The starting design was a 121-residue nanobody modeled against the strands of a DUF370 domain-containing protein from Chloroflexota. All structures here were computed, and every effect on binding is a prediction drawn from them, not a measurement.

Target sequence: MQIVIIGEYEVSYDAAGEPALIIHHVVRGYDAAGFDAATAAELGALLAVRQKRIRELGSYRAVFGAGGDVTLYTATNQRAVYLTSEQAARLATLLTATS

Starting nanobody: EVQLVESGGGVVQPGGSLRLSCAASGFTFSDYHMSWVRQAPGKGPEWVSWIYDDGSHTFYADSVKGRFTISRDNSKNTLYLQMNSLRPEDTALYYCARDDPRDVGKRFDYSSQGTLVTVSS

The two are predicted to dock like this:
Amino acid sequence: MQIVIIGEYEVSYDAAGEPALIIHHVVRGYDAAGFDAATAAELGALLAVRQKRIRELGSYRAVFGAGGDVTLYTATNQRAVYLTSEQAARLATLLTATS
Amino acid sequence: EVQLVESGGGVVQPGGSLRLSCAASGFTFSDYHMSWVRQAPGKGPEWVSWIYDDGSHTFYADSVKGRFTISRDNSKNTLYLQMNSLRPEDTALYYCARDDPRDVGKRFDYSSQGTLVTVSS
């Protein structure tokens, strides 16, 4: 398990976990998003490409900006997570890291 | 100044149709995703539909899927909502809203008065 702070979020990642990825909003004190291992891996690959696109990832709609930022929307269109380009790159590194 | 002006509301019988318009000015319309939001009497705001900045992707609340169609014309800075098979529970004040991704945790971001839709038998 790895735990890092990225922007306003505490991110915990454990490829063997259920969920494997938890994005926790530090100030608001709630889990903003969670993903199984396969979906977390897909998120990491998409963040690393840094291209404008939309993907449904688990129960979230991920909107990737051309500049490398990302927004995760819930099924009811609430903006759960926003990461700047730099923060998204840090998340990509966490999710695509190998030993 | 950001301005969003809705029109096209009115009174209609159940099963009827209406088309709402939203004229945008004061910002680069084609750079923003857009949403329709509604607020029924005595209730909080409810998200209705969302459209990608270039119009290529759309999403809908379950309560309106198959009946409502969101669209946009970026050359005219205008957002639309085609509402078919209207039901009494669709009665609400309808707003268009600019989607600012940096407003995490907020339910809706809108700066308009809305247009009233009343569906009554």

Residues are numbered sequentially along each chain, without an antibody scheme. Around the binder's second variable loop (CDR2), W50, Y52, H57 and F59 covered a target patch including I54, R61 and V63, while D53 paired with target K52. In the third loop (CDR3), D99 engaged target Y73 and R79, and the backbone of D100, D103 and G105 hydrogen-bonded to that same arginine.

## Design 1: S35P, F59L, D103L

Once S35P, F59L and D103L were made, the predicted interaction was undermined. No reliable pose emerged. Binder F59 had lain against target R61, and leucine offers less flat surface to an arginine. Proline may also have distorted the strand at position 35, but the effects could not be separated.

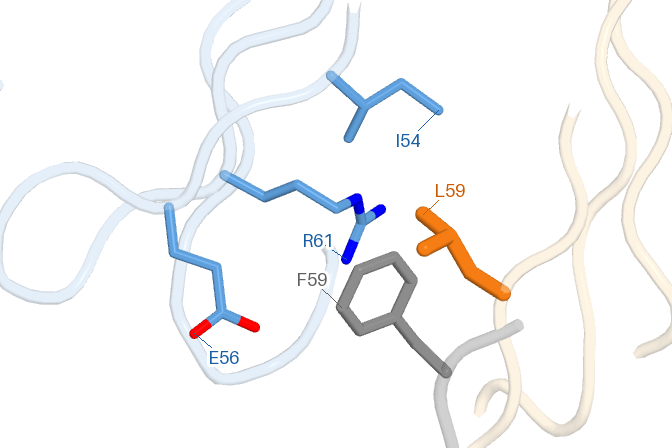
F59L beside target I54, E56 and R61, with the old side chain gray, the new one orange and target residues blue. Throughout, dashed lines are the polar contacts of just the one model drawn; the text goes by what most predictions agree on, which may be fewer bonds.

## Design 2: W50E, Y52W

With W50E and Y52W, predicted affinity fell, and the binder's placement became uncertain. Its W50 had spanned target I54, R61, V63 and N77. Glutamate probably covered this partly nonpolar patch poorly, although the larger ring at 52 may have contributed.

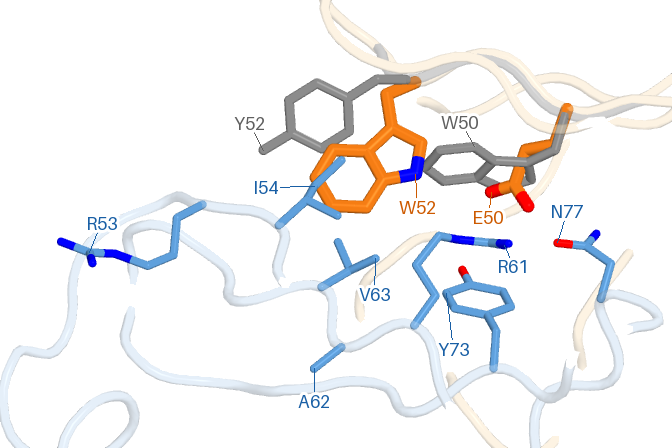
W50E and Y52W laid onto the parent's pose, near target I54, R61, V63 and N77.

## Design 3: D53Q, K106G

D53Q and K106G were modeled next and appeared to enhance binding. Binder position 53 lost its salt bridge to target K52, while 106 still only grazed Q78 and R79. Binder W50 gained contact with target Y73, and Y52 shifted from target K52 to R53 and the F64 backbone. Removing a lysine near R79 may have eased repulsion, though neither mutation was tested alone. This became the parent sequence.

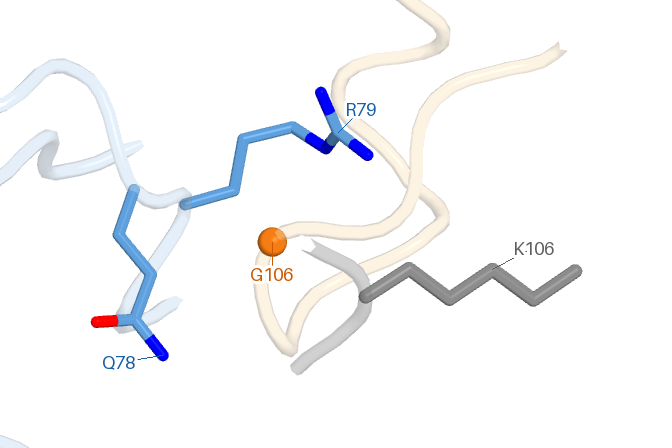
K106G beside target Q78 and R79.

## Design 4: Y52Q, H57Q

Y52Q and H57Q produced far looser predicted binding than the parent sequence, with no dependable pose. Binder Y52 had rested on target R53 and V63, and H57 on R53 and I54. Exchanging both rings for flexible amides plausibly removed too much packing.

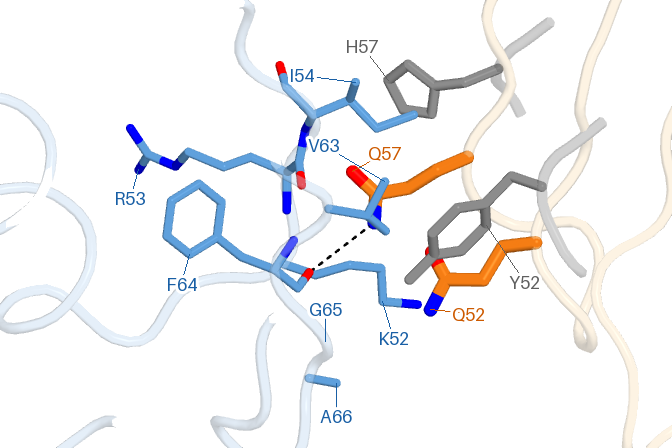
Y52Q and H57Q near target R53, I54, V63 and F64.

## Design 5: S35K, D54E, G106Q

With S35K, D54E and G106Q in place, the binder was expected to bind far worse. It could not be placed reliably. Lysine may have been too large where S35 had skirted target N77, and lengthening D54 may have disturbed its salt bridge to target R53.

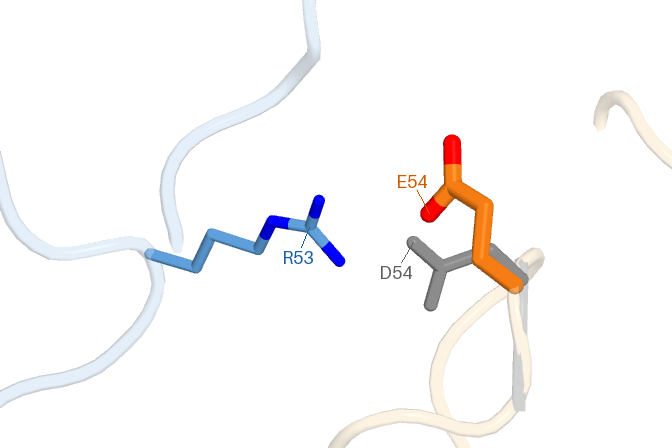
D54E laid onto the parent's pose, beside target R53.

## Design 6: Y52Q, Q53D

Once Y52Q and Q53D were made, the modeled interaction was strengthened. Binder Q52 gave up the tyrosine's contacts and settled against target I54. The restored D53 paired with target K52, as did binder D54, which left R53. Two carboxylates around one lysine may have compensated for the lost ring. Both mutations were carried forward.

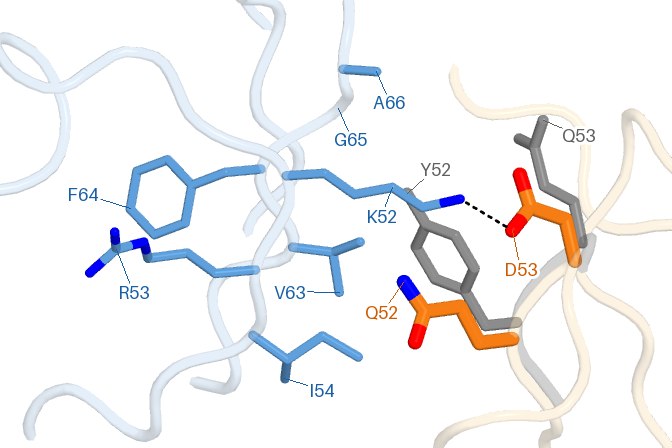
Y52Q and Q53D near target K52, R53, I54 and F64.

## Design 7: H57Q, R107E

With H57Q and R107E, computed affinity fell sharply. Binder position 57 lost its packing against target I54, as did Q52, while 107 remained at the fringe of R79. Binder W47 and W50 also lost contact with target T76 and N77, respectively. The histidine ring may have helped seat this whole face.

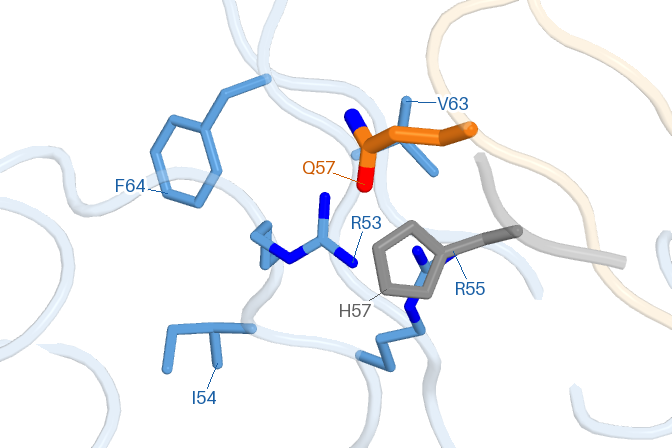
H57Q near target R53, I54 and F64.

## Design 8: H57Q, D103N

Modeled together, H57Q and D103N appeared to impair binding severely, leaving no trustworthy pose. In the parent sequence, H57 had covered target I54 and D103 had formed a salt bridge with R79. Every design containing H57Q had fared much worse, which cast suspicion on that mutation.

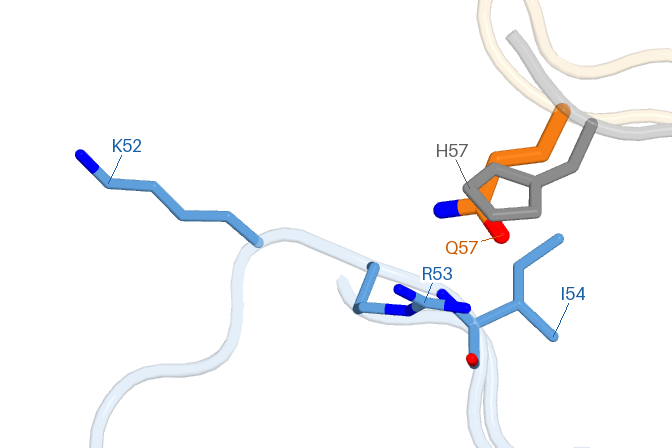
H57Q near target K52, R53 and I54.

## Design 9: D99S, D100P

Compared with the parent sequence, D99S and D100P produced far looser predicted binding. The pose was unresolved. Binder D99 had hydrogen-bonded to target Y73 and paired with R79, and serine lacks its reach and charge. Proline may also have bent the backbone through which D100 held R79.

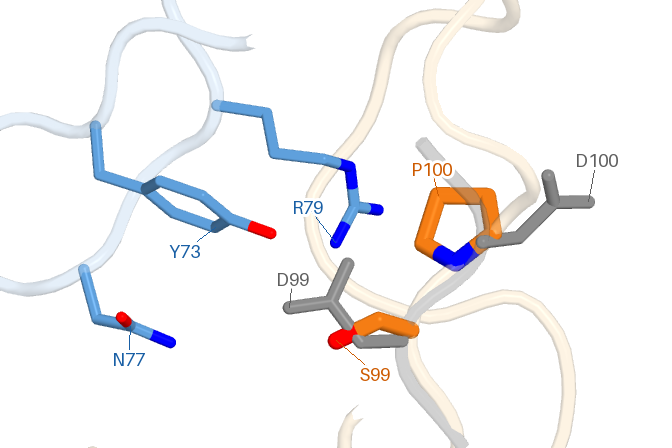
D99S and D100P laid onto the parent's pose, near target Y73, N77 and R79.

## Design 10: F59H, P101N, V104N

Carrying F59H, P101N and V104N, the binder was predicted to bind much worse and found no convincing orientation. Its F59 had lain on target I54 and R61, P101 on Y82, and V104 along A80 to Y82. All three replacements were more polar, which probably made them costlier to bury.

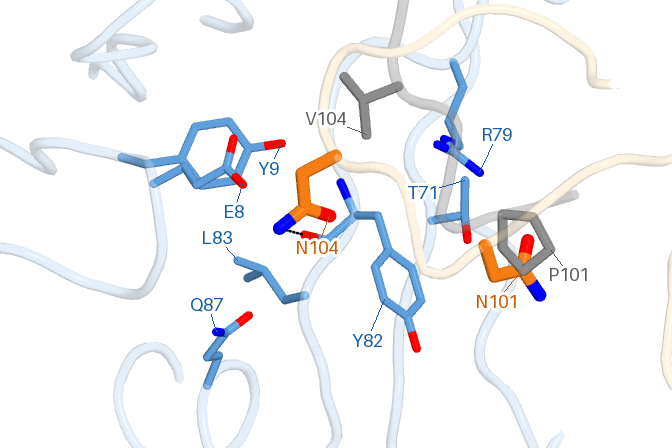
P101N and V104N near target T71, R79 and Y82.

## Design 11: T58S, D103N, R107E

Once T58S, D103N and R107E were made, the predicted interaction grew stronger, and this became the parent sequence. Binder N103 lost the salt bridge to target R79 but kept its backbone hydrogen bond, and the E107 backbone added another. Binder W50 gained a hydrogen bond to target Y73, while position 58 still made no lasting contact. Reversing the charge at 107 may have suited the nearby target arginine. The acceptance of D103N and R107E here further implicated H57Q in designs 7 and 8.

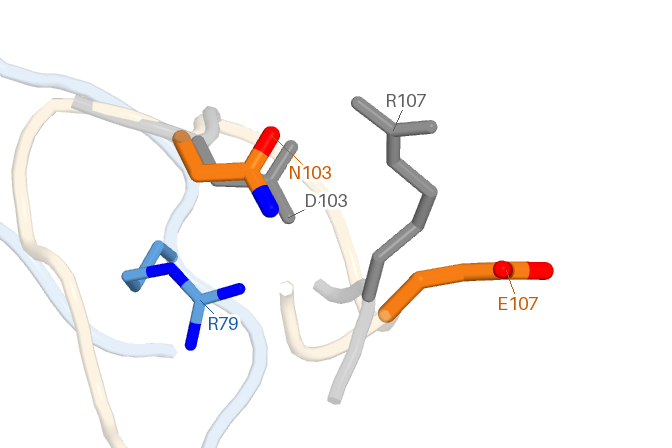
D103N and R107E beside target R79.

## Design 12: S35T, G106L

With S35T and G106L, modeled affinity dropped. Binder S35 had hydrogen-bonded to target N77, which threonine only brushed, and the bond from W50 to target Y73 disappeared. Leucine scarcely reached target R79. Added bulk at either position may have shifted the fit without supplying useful packing.

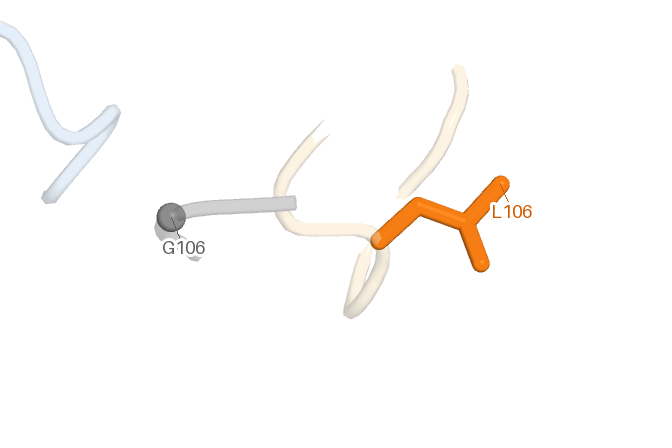
G106L, with the old binder laid onto the new pose and no target residue close enough to draw.

## Design 13: D99Q, G105D

D99Q and G105D appeared in the model to impair binding greatly. No clear pose remained. Glutamine removed the charge with which binder D99 had held target R79, and aspartate may have disturbed the backbone pairing of G105 with the same residue.

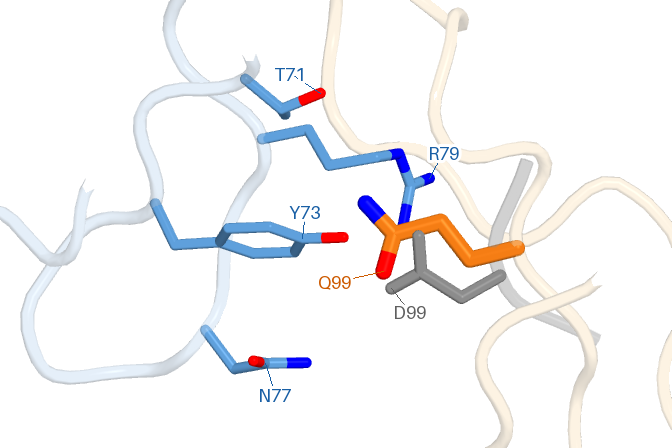
D99Q laid onto the parent's pose, near target T71, Y73, N77 and R79.

## Design 14: N103S, G105N

N103S and G105N gave looser predicted binding than the parent sequence. Both positions lost their backbone hydrogen bonds to target R79, and binder S35, W50 and V104 lost theirs to N77, Y73 and R28, respectively. Glycine permits unusual backbone angles, so replacing it may have reshaped the loop.

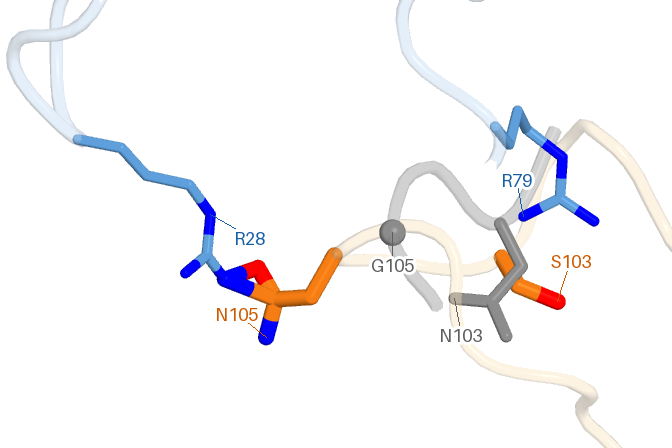
N103S and G105N near target R28 and R79, with the old binder laid onto the new pose.

## Design 15: S35Q, G105E

With S35Q and G105E in place, much worse binding was expected. Binder Q35 kept the hydrogen bond to target N77. E105 gained a salt bridge to target R28 but lost the backbone pairing with R79, and binder P101 and R102 came away from T71 and Y82. The new ion pair apparently could not repay a poorly seated loop.

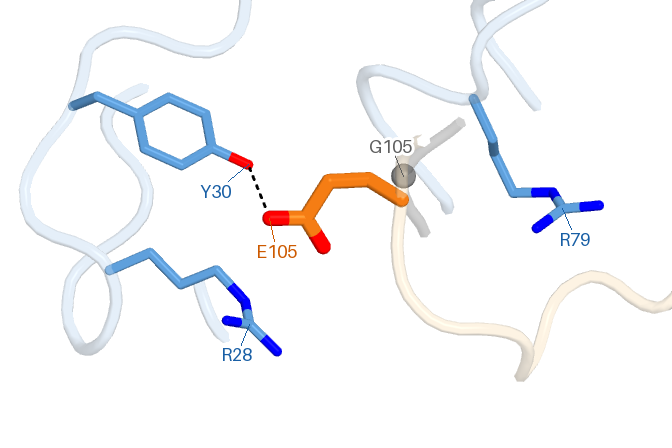
G105E near target R28, Y30 and R79.

## Design 16: W50R, G105A

Once W50R and G105A were made, the computed interaction was badly undermined and the pose became indeterminate. Arginine would replace the broad ring over target I54, V63 and Y73 with a positive charge near R61. Even alanine's methyl group may also have hindered the binder's loop at 105.

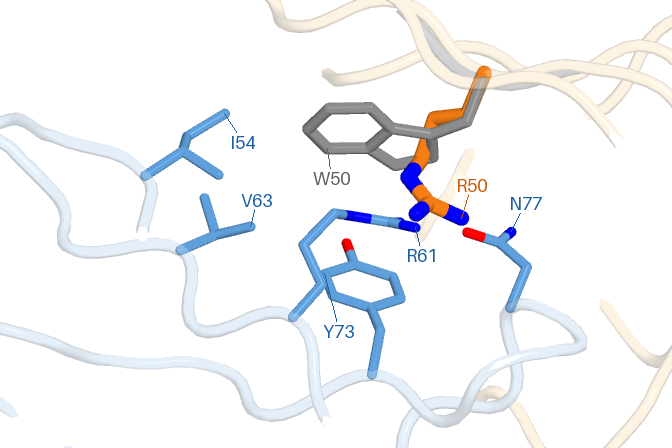
W50R laid onto the parent's pose, among target I54, R61, V63, Y73 and N77.

## Design 17: Q52I, R102I

With Q52I and R102I, predicted affinity fell steeply. Binder I52 still lay against target I54, but I102 hardly reached Y82, and W50 lost its hydrogen bond to target Y73. A long arginine may suit the tyrosine ring better than branched isoleucine, though these changes did not fully explain so large a loss.

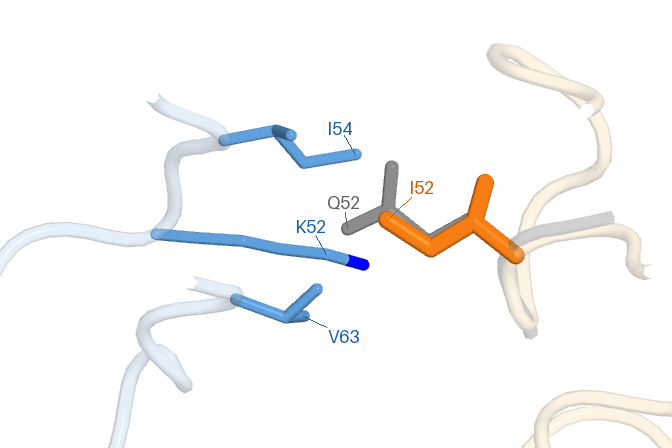
Q52I near target K52, I54 and V63.

## The resulting interface

Design 11 was the best overall, with a confidently modeled interface and far better predicted binding than the start. It carried Y52Q, T58S, D103N, K106G and R107E.

Final sequence: EVQLVESGGGVVQPGGSLRLSCAASGFTFSDYHMSWVRQAPGKGPEWVSWIQDDGSHSFYADSVKGRFTISRDNSKNTLYLQMNSLRPEDTALYYCARDDPRNVGGEFDYSSQGTLVTVSS

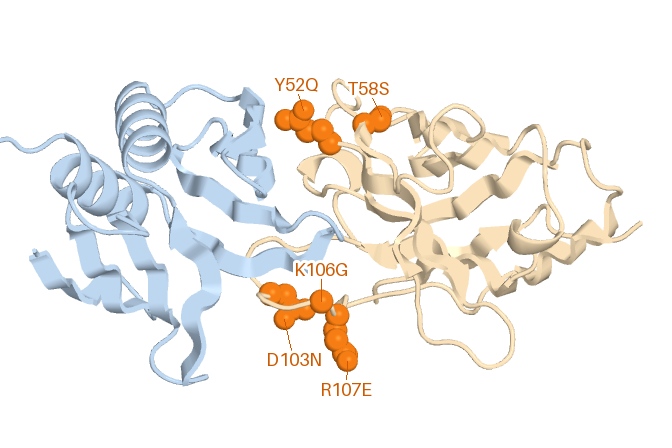
The final complex, with the target pale blue, the binder pale orange and side chains that differ from the start as orange spheres.

The predictions favored aromatic rings at binder positions 50, 57 and 59 over the target patch of I54, R61 and V63, with glutamine accepted at 52 and aspartates at 53 and 54 facing target K52. Around target R79, they favored aspartate at binder 99, glycine at 105 for backbone pairing, and no positive charge at 106 or 107. Binder P101, R102 and V104 supplied packing against target Y82, and a small serine at 35 suited target N77.

Because mutations always came in groups, these preferences remain inferences. The models argued against a charge at binder 50, glutamine at 57, polar replacements at 101 and 104, and any side chain at 105, even one that offered a new salt bridge.